The target is an ImmA/IrrE family metallo-endopeptidase from Lacticaseibacillus.

Target sequence: MENDDYLTRIINYGLDHGVGVQTTSELSPYTPCGSNPATHMIVINHNWHIHRQIPYQAAHEIAHVLHEDPGVVYFHIPTAKRGIEAEANRSAIDILAPMYFDEVEPEDANIDEFLDAFAIPSYMYDVTYNAVRKFYENC

Starting minibinder: EIKFTEEEAEDYAKVIMMLFANDPDFKKLSKEDQKELEKFLAAAILKAKDEKDFDKLLQSGGKDKGKNFKKFLKKNAKQFSLEKLKEYLKALQ

Modelled complex:
Amino acid sequence: MENDDYLTRIINYGLDHGVGVQTTSELSPYTPCGSNPATHMIVINHNWHIHRQIPYQAAHEIAHVLHEDPGVVYFHIPTAKRGIEAEANRSAIDILAPMYFDEVEPEDANIDEFLDAFAIPSYMYDVTYNAVRKFYENC
Amino acid sequence: EIKFTEEEAEDYAKVIMMLFANDPDFKKLSKEDQKELEKFLAAAILKAKDEKDFDKLLQSGGKDKGKNFKKFLKKNAKQFSLEKLKEYLKALQ
């Protein structure tokens, strides 16, 4: 599945959960995606300089809306394992991983390949491993 | 010390405007006032020394503007956190 197909599925996931989505190509390559839970909206910067990361950023911002986090929020890669941003990163994995592993047999699942495919930081390995294990347990 | 470039401040303000596109109070603003609000936010992001100064700029914003402009800022100023914006810039570096 190509990266643009994942982004489409993430956008549809957001729409199905009442999250409005606007995509733009008119921002700097270094301006992250953003969200406002109060208005149930996210903005996707399609010009982001790490293109393969965009589905993960989008899922992260959808998570902020679904969590009803306070204020306007922008995507950021947290170093802390706790807090609002860490929870949004965890939920982004919970959204994205089932889409990636749906047609992958458990014995073929490779966490590092998933993380690299979306440019997700390697410190997310354990969180991702647990999410993928739970996904296969429910199949 | 984290400092915004003009481009960063303009982009963050533009994203904020897009995130409010469906808000009823935002829709009451004329297109001209929406553009002025965007410019005001970008300037406040660049100008503010800290969160307290940023809050003061937003709370006093629109003094010479119409009723709807002031209402929007008073309703939503607390949603715009300079410290969060600085954290996002720091994470990108």
């Amino acid at each position: 599945m190509e990266n643009d197909d994942y982004l489409t599925r993430i956008i549809n996931y957001g729409l199905d959960h009442g999250v409005g989505v606007q995509t733009t190509s008119e921002l700097s390559p270094y301006t992250p995606c953003g969200s406002n839970p109060a208005t149930h909206m996210i903005v996707i910067n399609h010009n982001w300089h790490i293109h393969r990361q965009i589905p993960y950023q989008a899922a992260h911002e959808i998570a902020h809306v679904l969590h009803e986090d306070p204020g306007v929020v922008y995507f950021h890669i947290p170093t802390a394992k706790r807090g609002i941003e860490a929870e949004a990163n965890r939920s982004a994995i919970d959204i994205l991983a089932p889409m990636y592993f749906d047609e992958v047999e458990p014995e073929d699942a490779n966490i590092d390949e998933f993380l690299d495919a979306f440019a997700i930081p390697s410190y997310m390995y354990d969180v991702t491993y647990n999410a993928v294990r739970k996904f296969y347990e429910n199949c | 010390e984290i400092k915004f470039t003009e481009e960063e401040a303009e982009d963050y303000a533009k994203v904020i405007m897009m995130l409010f596109a469906n808000d009823p109070d935002f829709k009451k603003l004329s297109k001209e006032d929406q553009k002025e609000l965007e410019k005001f936010l970008a300037a406040a992001i660049l100008k503010a020394k800290d969160e307290k100064d940023f809050d003061k700029l937003l709370q006093s914003g629109g003094k010479d503007k119409g009723k709807n402009f002031k209402k929007f800022l008073k309703k939503n100023a607390k949603q715009f956190s300079l410290e969060k914006l600085k954290e996002y810039l720091k994470a990108l570096q």

All structures and outcomes here are computed predictions, and none has been tested by experiment.

## Step 1: L19W

The predicted verdict on L19W is a severely impaired binder. L19, in the binder's first helix, rests against target G34, S35, N36, M41, I42 and V43, and its backbone hydrogen-bonds to T39. With tryptophan, no reliable binding mode emerges. The indole is probably too large for a site that fits closely around leucine.

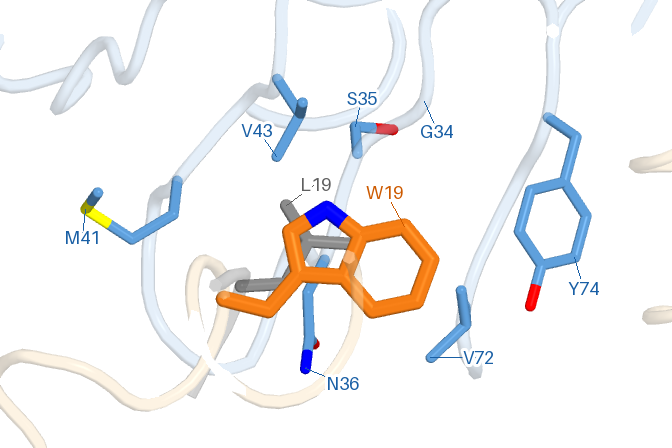
L19W beside target G34, S35, N36, M41 and V43, with the old side chain gray, the new one orange and target residues blue. Throughout, dashed lines are the polar contacts of just the one model drawn; a bond that most other predictions lack is treated as absent in the text.

## Step 2: E7Y

Modelling suggests that E7Y greatly hinders recognition of the target. E7, early in helix 1, lies against target S28, whereas tyrosine finds no lasting partner. The binder shifts: its Y12 and V15 lose target Y74, while Y12 picks up F75 and L19 picks up V73. A swap at the edge thus appears to disturb the center.

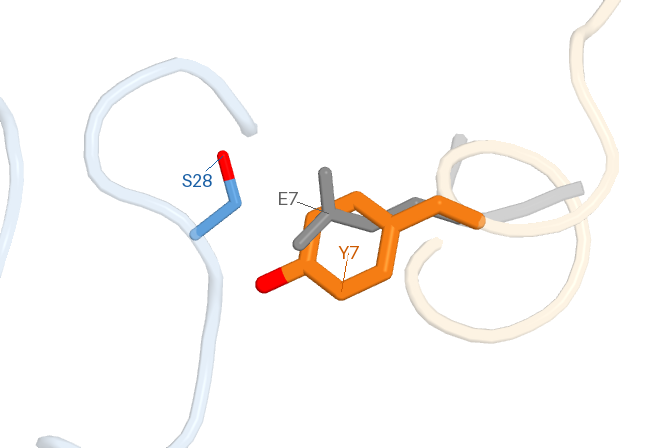
E7Y beside target S28.

## Step 3: F80L

The F80L form is predicted to perform on a par with the best design so far. Either side chain at this loop position covers target V72, suggesting that the contact needs no aromatic ring. Elsewhere, binder N22 gains a hydrogen bond to the backbone of target T39, and binder F20 loses target N36. F80 stays.

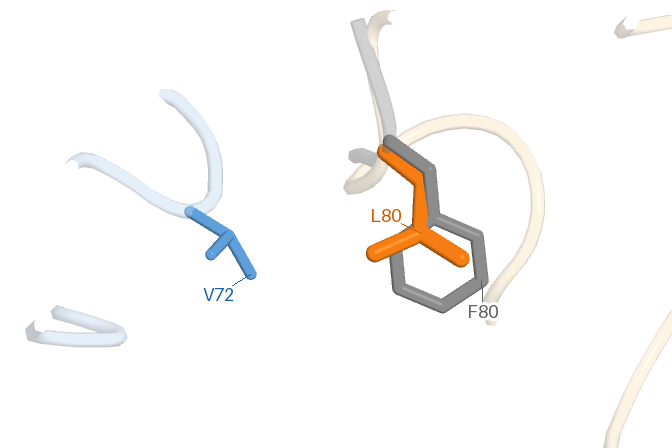
F80L beside target V72.

## Step 4: A91F

For A91F, the computed verdict is an impaired binder. A91, in helix 6, touches target H76. Phenylalanine keeps that contact and adds I77, so the contacts alone do not explain the decline. Reaching more of the target is no guarantee of a better fit.

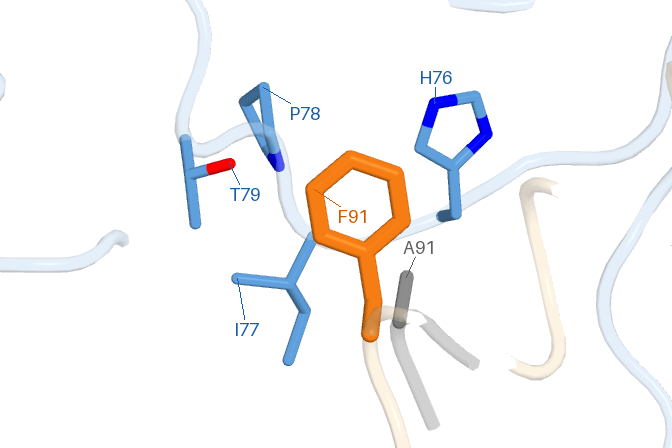
A91F beside target H76, I77, P78 and T79.

## Step 5: E7W

E7W is predicted to hinder recognition. Tryptophan fails to maintain the glutamate's contact with target S28, and the binder again moves. Its Q79 and F80 release target V72, and its L85 releases Y74. Large aromatic residues seem poorly suited to position 7.

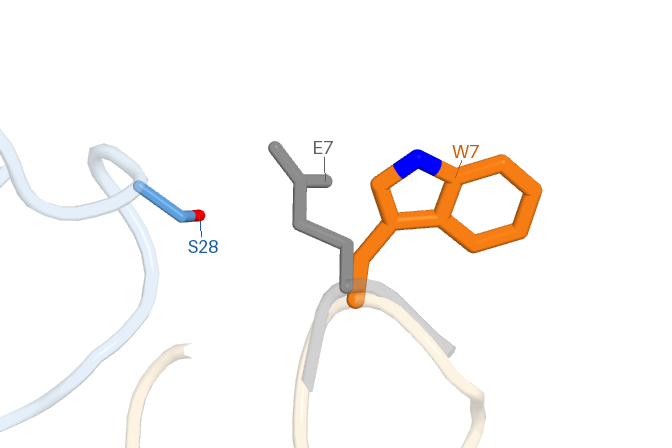
E7W beside target S28.

## Step 6: K47N

The K47N form is predicted to outperform the best design so far, and takes its place. Neither residue at this helix 3 position has a persistent contact with the target, and binder F20 even loses target N36. The interface offers no explanation, though removing a positive charge might act indirectly.

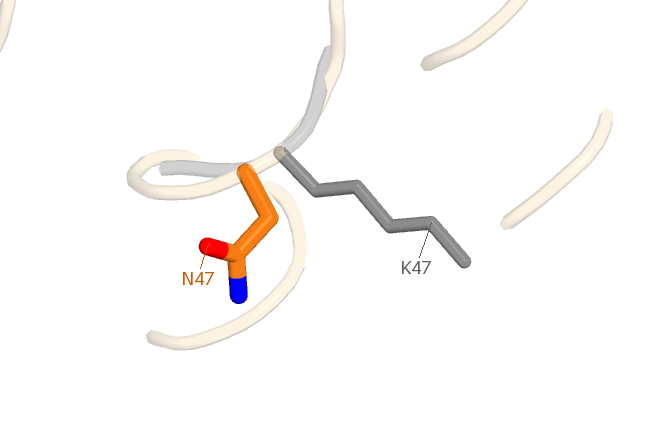
K47N, with no target residue near enough to be drawn.

## Step 7: K84Q

The predicted verdict on K84Q is an essentially equivalent binder. K84, in helix 6, now only grazes target P70, and glutamine makes no regular contact. The charge seems to contribute little here, and the swap is not kept.

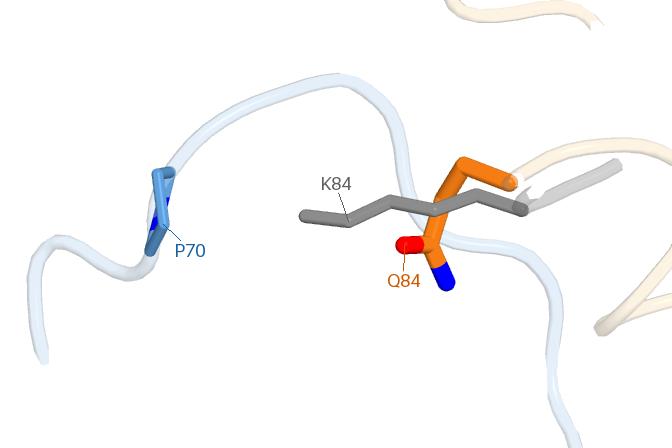
K84Q beside target P70.

## Step 8: D11M, I16Y, M18L

Together, D11M, I16Y and M18L are expected to hinder recognition severely. All lie in helix 1. D11 hydrogen-bonds to target T31 and the backbone of S28, while methionine offers only packing. Tyrosine 16 meets target V73, where isoleucine skimmed V72 and Y74. Leucine 18 retains target T24 and V43 but loses Q22, including a hydrogen bond.

The binder shifts, and its Y12 trades target Y74 for F75. The lost hydrogen bonds are a plausible cause, but no single swap can be blamed.

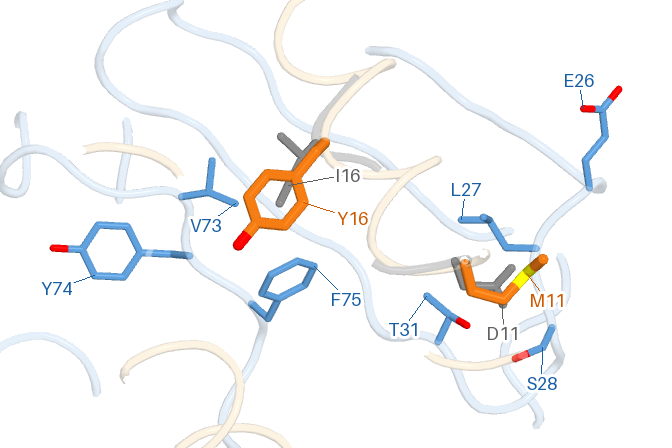
D11M and I16Y beside target L27, S28, T31, V73, Y74 and F75.

## Step 9: Y12F

In the model, the Y12F form performs worse than the best design so far. Y12, in helix 1, packs against target T31, P32 and Y74. Phenylalanine keeps Y74, including the hydrogen bond from its own backbone, but loses T31 and P32. Binder F80 also leaves target V72, although Q79 gains G71. The hydroxyl apparently helps the side chain span this surface.

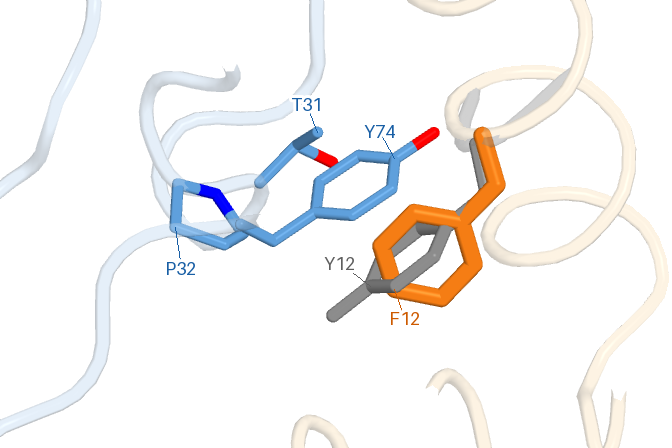
Y12F beside target T31, P32 and Y74.

## Step 10: M18Q, L19F, A21E

For M18Q, L19F and A21E combined, the computed verdict is a severely impaired binder. In helix 1, M18 covers target Q22, T24 and V43, L19 fills the neighboring site, and A21 brushes Q22. The variant cannot be placed on the target with confidence. Crowding at position 19 would echo step 1, but the added polarity at 18 and 21 may also matter.

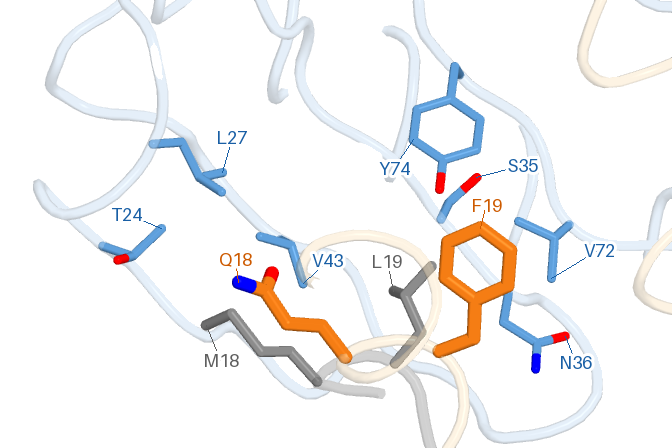
L19F and M18Q laid onto the earlier design's pose, beside target T24, L27, S35, N36 and V43.

## Step 11: L92K

Modelling suggests that L92K hinders recognition. L92, near the end of helix 6, sits against target P32. Lysine moves to target Y30, touching it and hydrogen-bonding to its backbone. The new bond seemingly fails to repay the lost proline contact or the cost of confining a flexible, charged side chain.

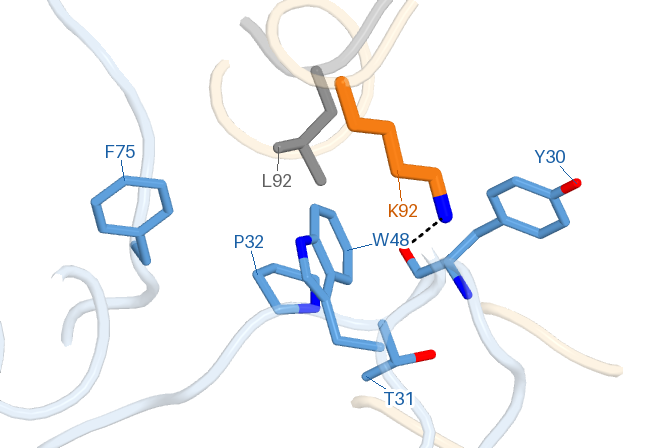
L92K beside target Y30, T31, P32, W48 and F75.

## Step 12: Y12G, Q79F, L92F

The form carrying Y12G, Q79F and L92F is predicted to perform far worse than the best design so far. Glycine gives up the tyrosine's packing, only grazing target Y74 and F75, and may loosen helix 1. Q79, in helix 5, hydrogen-bonds to target N36 and the V72 backbone, and phenylalanine keeps neither bond. Phenylalanine 92 leaves target P32 for Y74 and F75. The binder shifts, and its V15, F80 and L85 also lose contacts. The swaps' separate effects are unknown.

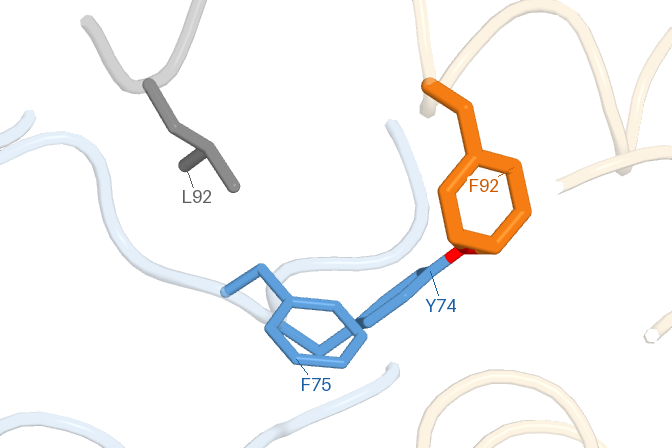
L92F beside target Y74 and F75, with the old binder laid onto the new pose.

## Step 13: D11E, L19F, F20V

The predicted verdict on D11E, L19F and F20V is a severely impaired binder. These swaps lengthen the acid that bonds to target S28 and T31, enlarge the leucine beside M41 and V43, and shrink the residue against T39. No dependable pose results. Every variant with an aromatic residue at 19 has ended this way, which casts suspicion on L19F without isolating it.

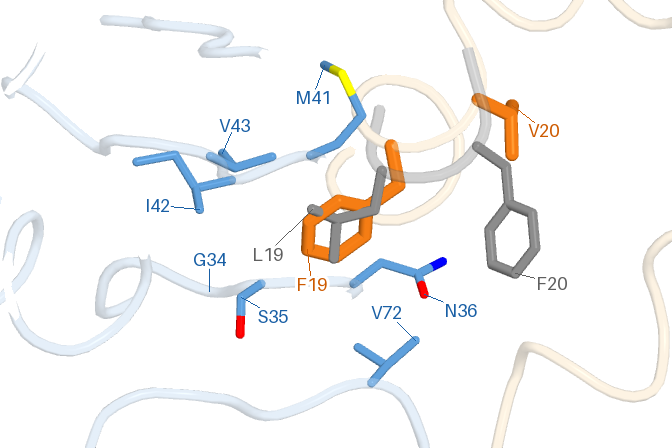
L19F and F20V beside target G34, S35, N36, M41, I42, V43 and V72.

## Step 14: E7Y

Now combined with the retained K47N, E7Y is predicted to hinder recognition greatly. This time tyrosine preserves the contact with target S28. Yet binder Y12 again exchanges target Y74 for F75, and F20 takes over target V72 from F80. The loss of Y74 recurs from step 2, making it a likelier cause than anything at S28.

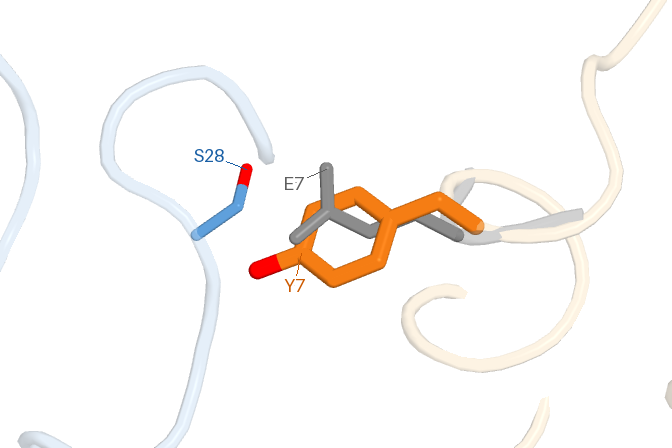
E7Y beside target S28.

## Step 15: L19A, F80Y, Y88K

With L19A, F80Y and Y88K, the design is expected to perform far worse than the best design so far. Alanine keeps the backbone hydrogen bond to target T39 but packs only against N36, vacating most of the leucine's site. Tyrosine 80 lets go of target V72. In helix 6, lysine 88 keeps target Y74, trades V73 and H76 for I77, and forms a salt bridge with target E85. That charge pair probably cannot offset so much lost packing.

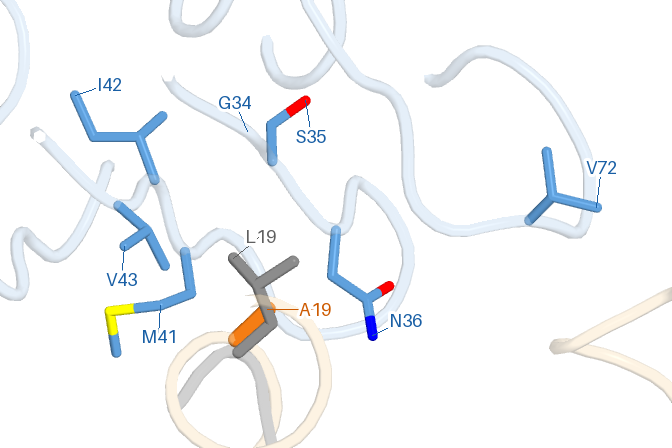
L19A beside target G34, S35, N36, M41, I42, V43 and V72.

## Step 16: Q79K, Y88V, L92N

For Q79K, Y88V and L92N, the computed verdict is an improved binder, and all three are carried forward. Lysine 79 loses the hydrogen bond to target N36, but touches G71 and keeps the backbone pairing with V72. Valine 88 retains target Y74 and H76 while giving up V73. Asparagine 92 leaves target P32 for W48 and hydrogen-bonds to the F75 backbone.

A short, neutral amide may suit that spot better than the lysine of step 11, although credit belongs to the set. Binder E7 loses target S28, so that contact appears dispensable.

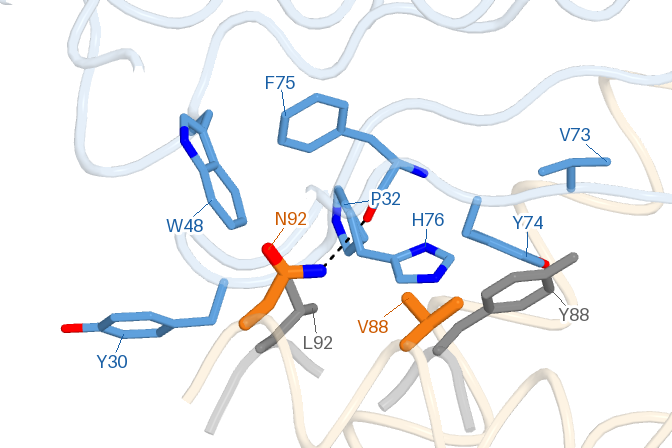
Y88V and L92N beside target P32, W48, V73, Y74, F75 and H76.

## Step 17: D11E, Y12A, L85I

Modelling suggests that D11E, Y12A and L85I together greatly hinder recognition. Glutamate preserves the hydrogen bonds to target S28 and T31. Alanine keeps its backbone bond to target Y74 but none of the tyrosine's packing, and isoleucine 85, in helix 6, loses Y74 too. Binder M18 also drops its bond to target Q22. Uncovering the Y74 ring is a plausible cause, though the swaps are not separated.

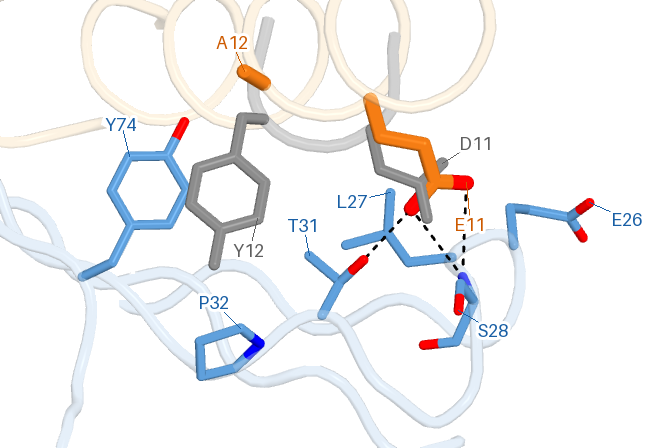
D11E and Y12A beside target L27, S28, T31, P32 and Y74.

## Step 18: I16V

The I16V form is predicted to match the best design so far. Both residues only skim target V72 and Y74 from helix 1, so removing one carbon presumably costs little. I16 stays.

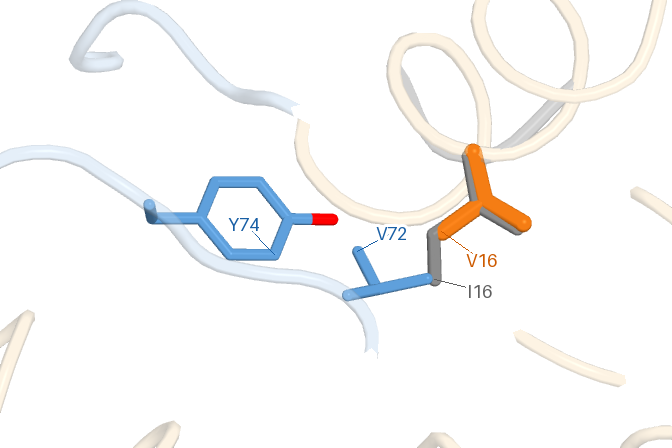
I16V beside target V72 and Y74.

## Step 19: D11T

The predicted verdict on D11T is a severely impaired binder. Threonine still touches and hydrogen-bonds to target T31, but loses L27 and the bond to the S28 backbone. A new contact between binder I16 and target Y74 does not compensate. This lone swap suggests that the aspartate's carboxylate matters, linking parts of the target loop that threonine cannot reach together.

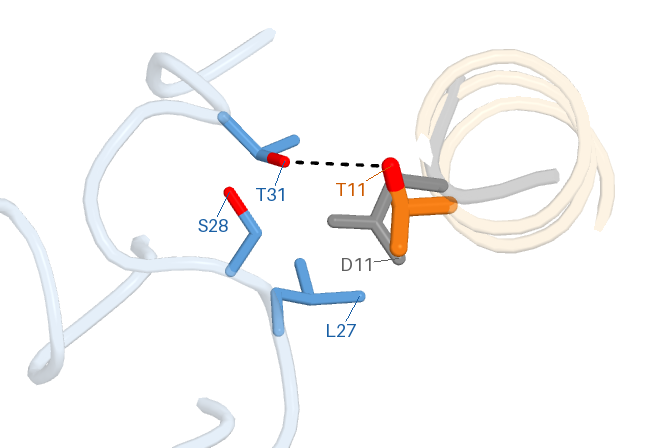
D11T beside target L27, S28 and T31.

## What the target asks of a binder

The best design overall comes from step 16. It carries K47N, Q79K, Y88V and L92N, has a confidently modelled interface, and is predicted to be far better than the start.

Final sequence: EIKFTEEEAEDYAKVIMMLFANDPDFKKLSKEDQKELEKFLAAAILNAKDEKDFDKLLQSGGKDKGKNFKKFLKKNAKKFSLEKLKEVLKANQ

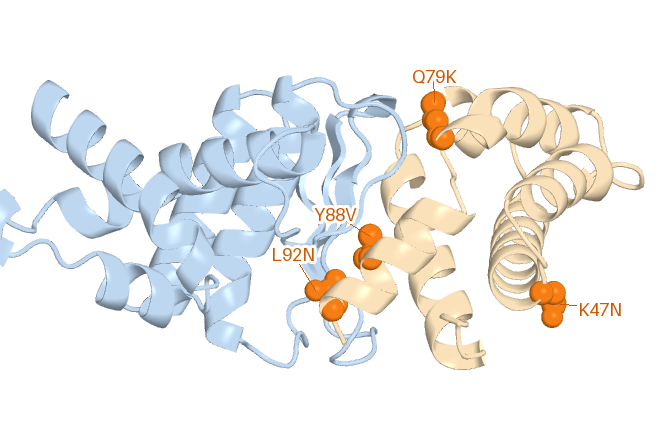
The final complex, with the target pale blue, the binder pale orange and side chains that differ from the start as orange spheres.

The predictions favor an interface built on helix 1. They prefer aspartate at 11, bonding to target S28 and T31, and tyrosine at 12, spanning target T31, P32 and Y74. Leucine suits position 19, against target G34 to N36 and M41 to V43, and every variant with a larger or smaller residue there fares much worse. Binder V15, M18 and F20 extend the nonpolar face.

A second group of binder residues meets the target between G71 and H76. Here the predictions favor a backbone pairing from position 79 to target V72, phenylalanine or leucine at 80, and leucine at 85 against target Y74. Small residues do well at the end of helix 6, with A91 retained and V88 and N92 favored in combination with K79. Asparagine is preferred to lysine at 47 for reasons that remain unclear, while positions 16 and 84 tolerate the mild swaps tried.

The predictions argue against aromatic residues at 7, 19 and 91, lysine at 92, trimming the side chains at 11 or 12, and changes that pull the binder off target Y74.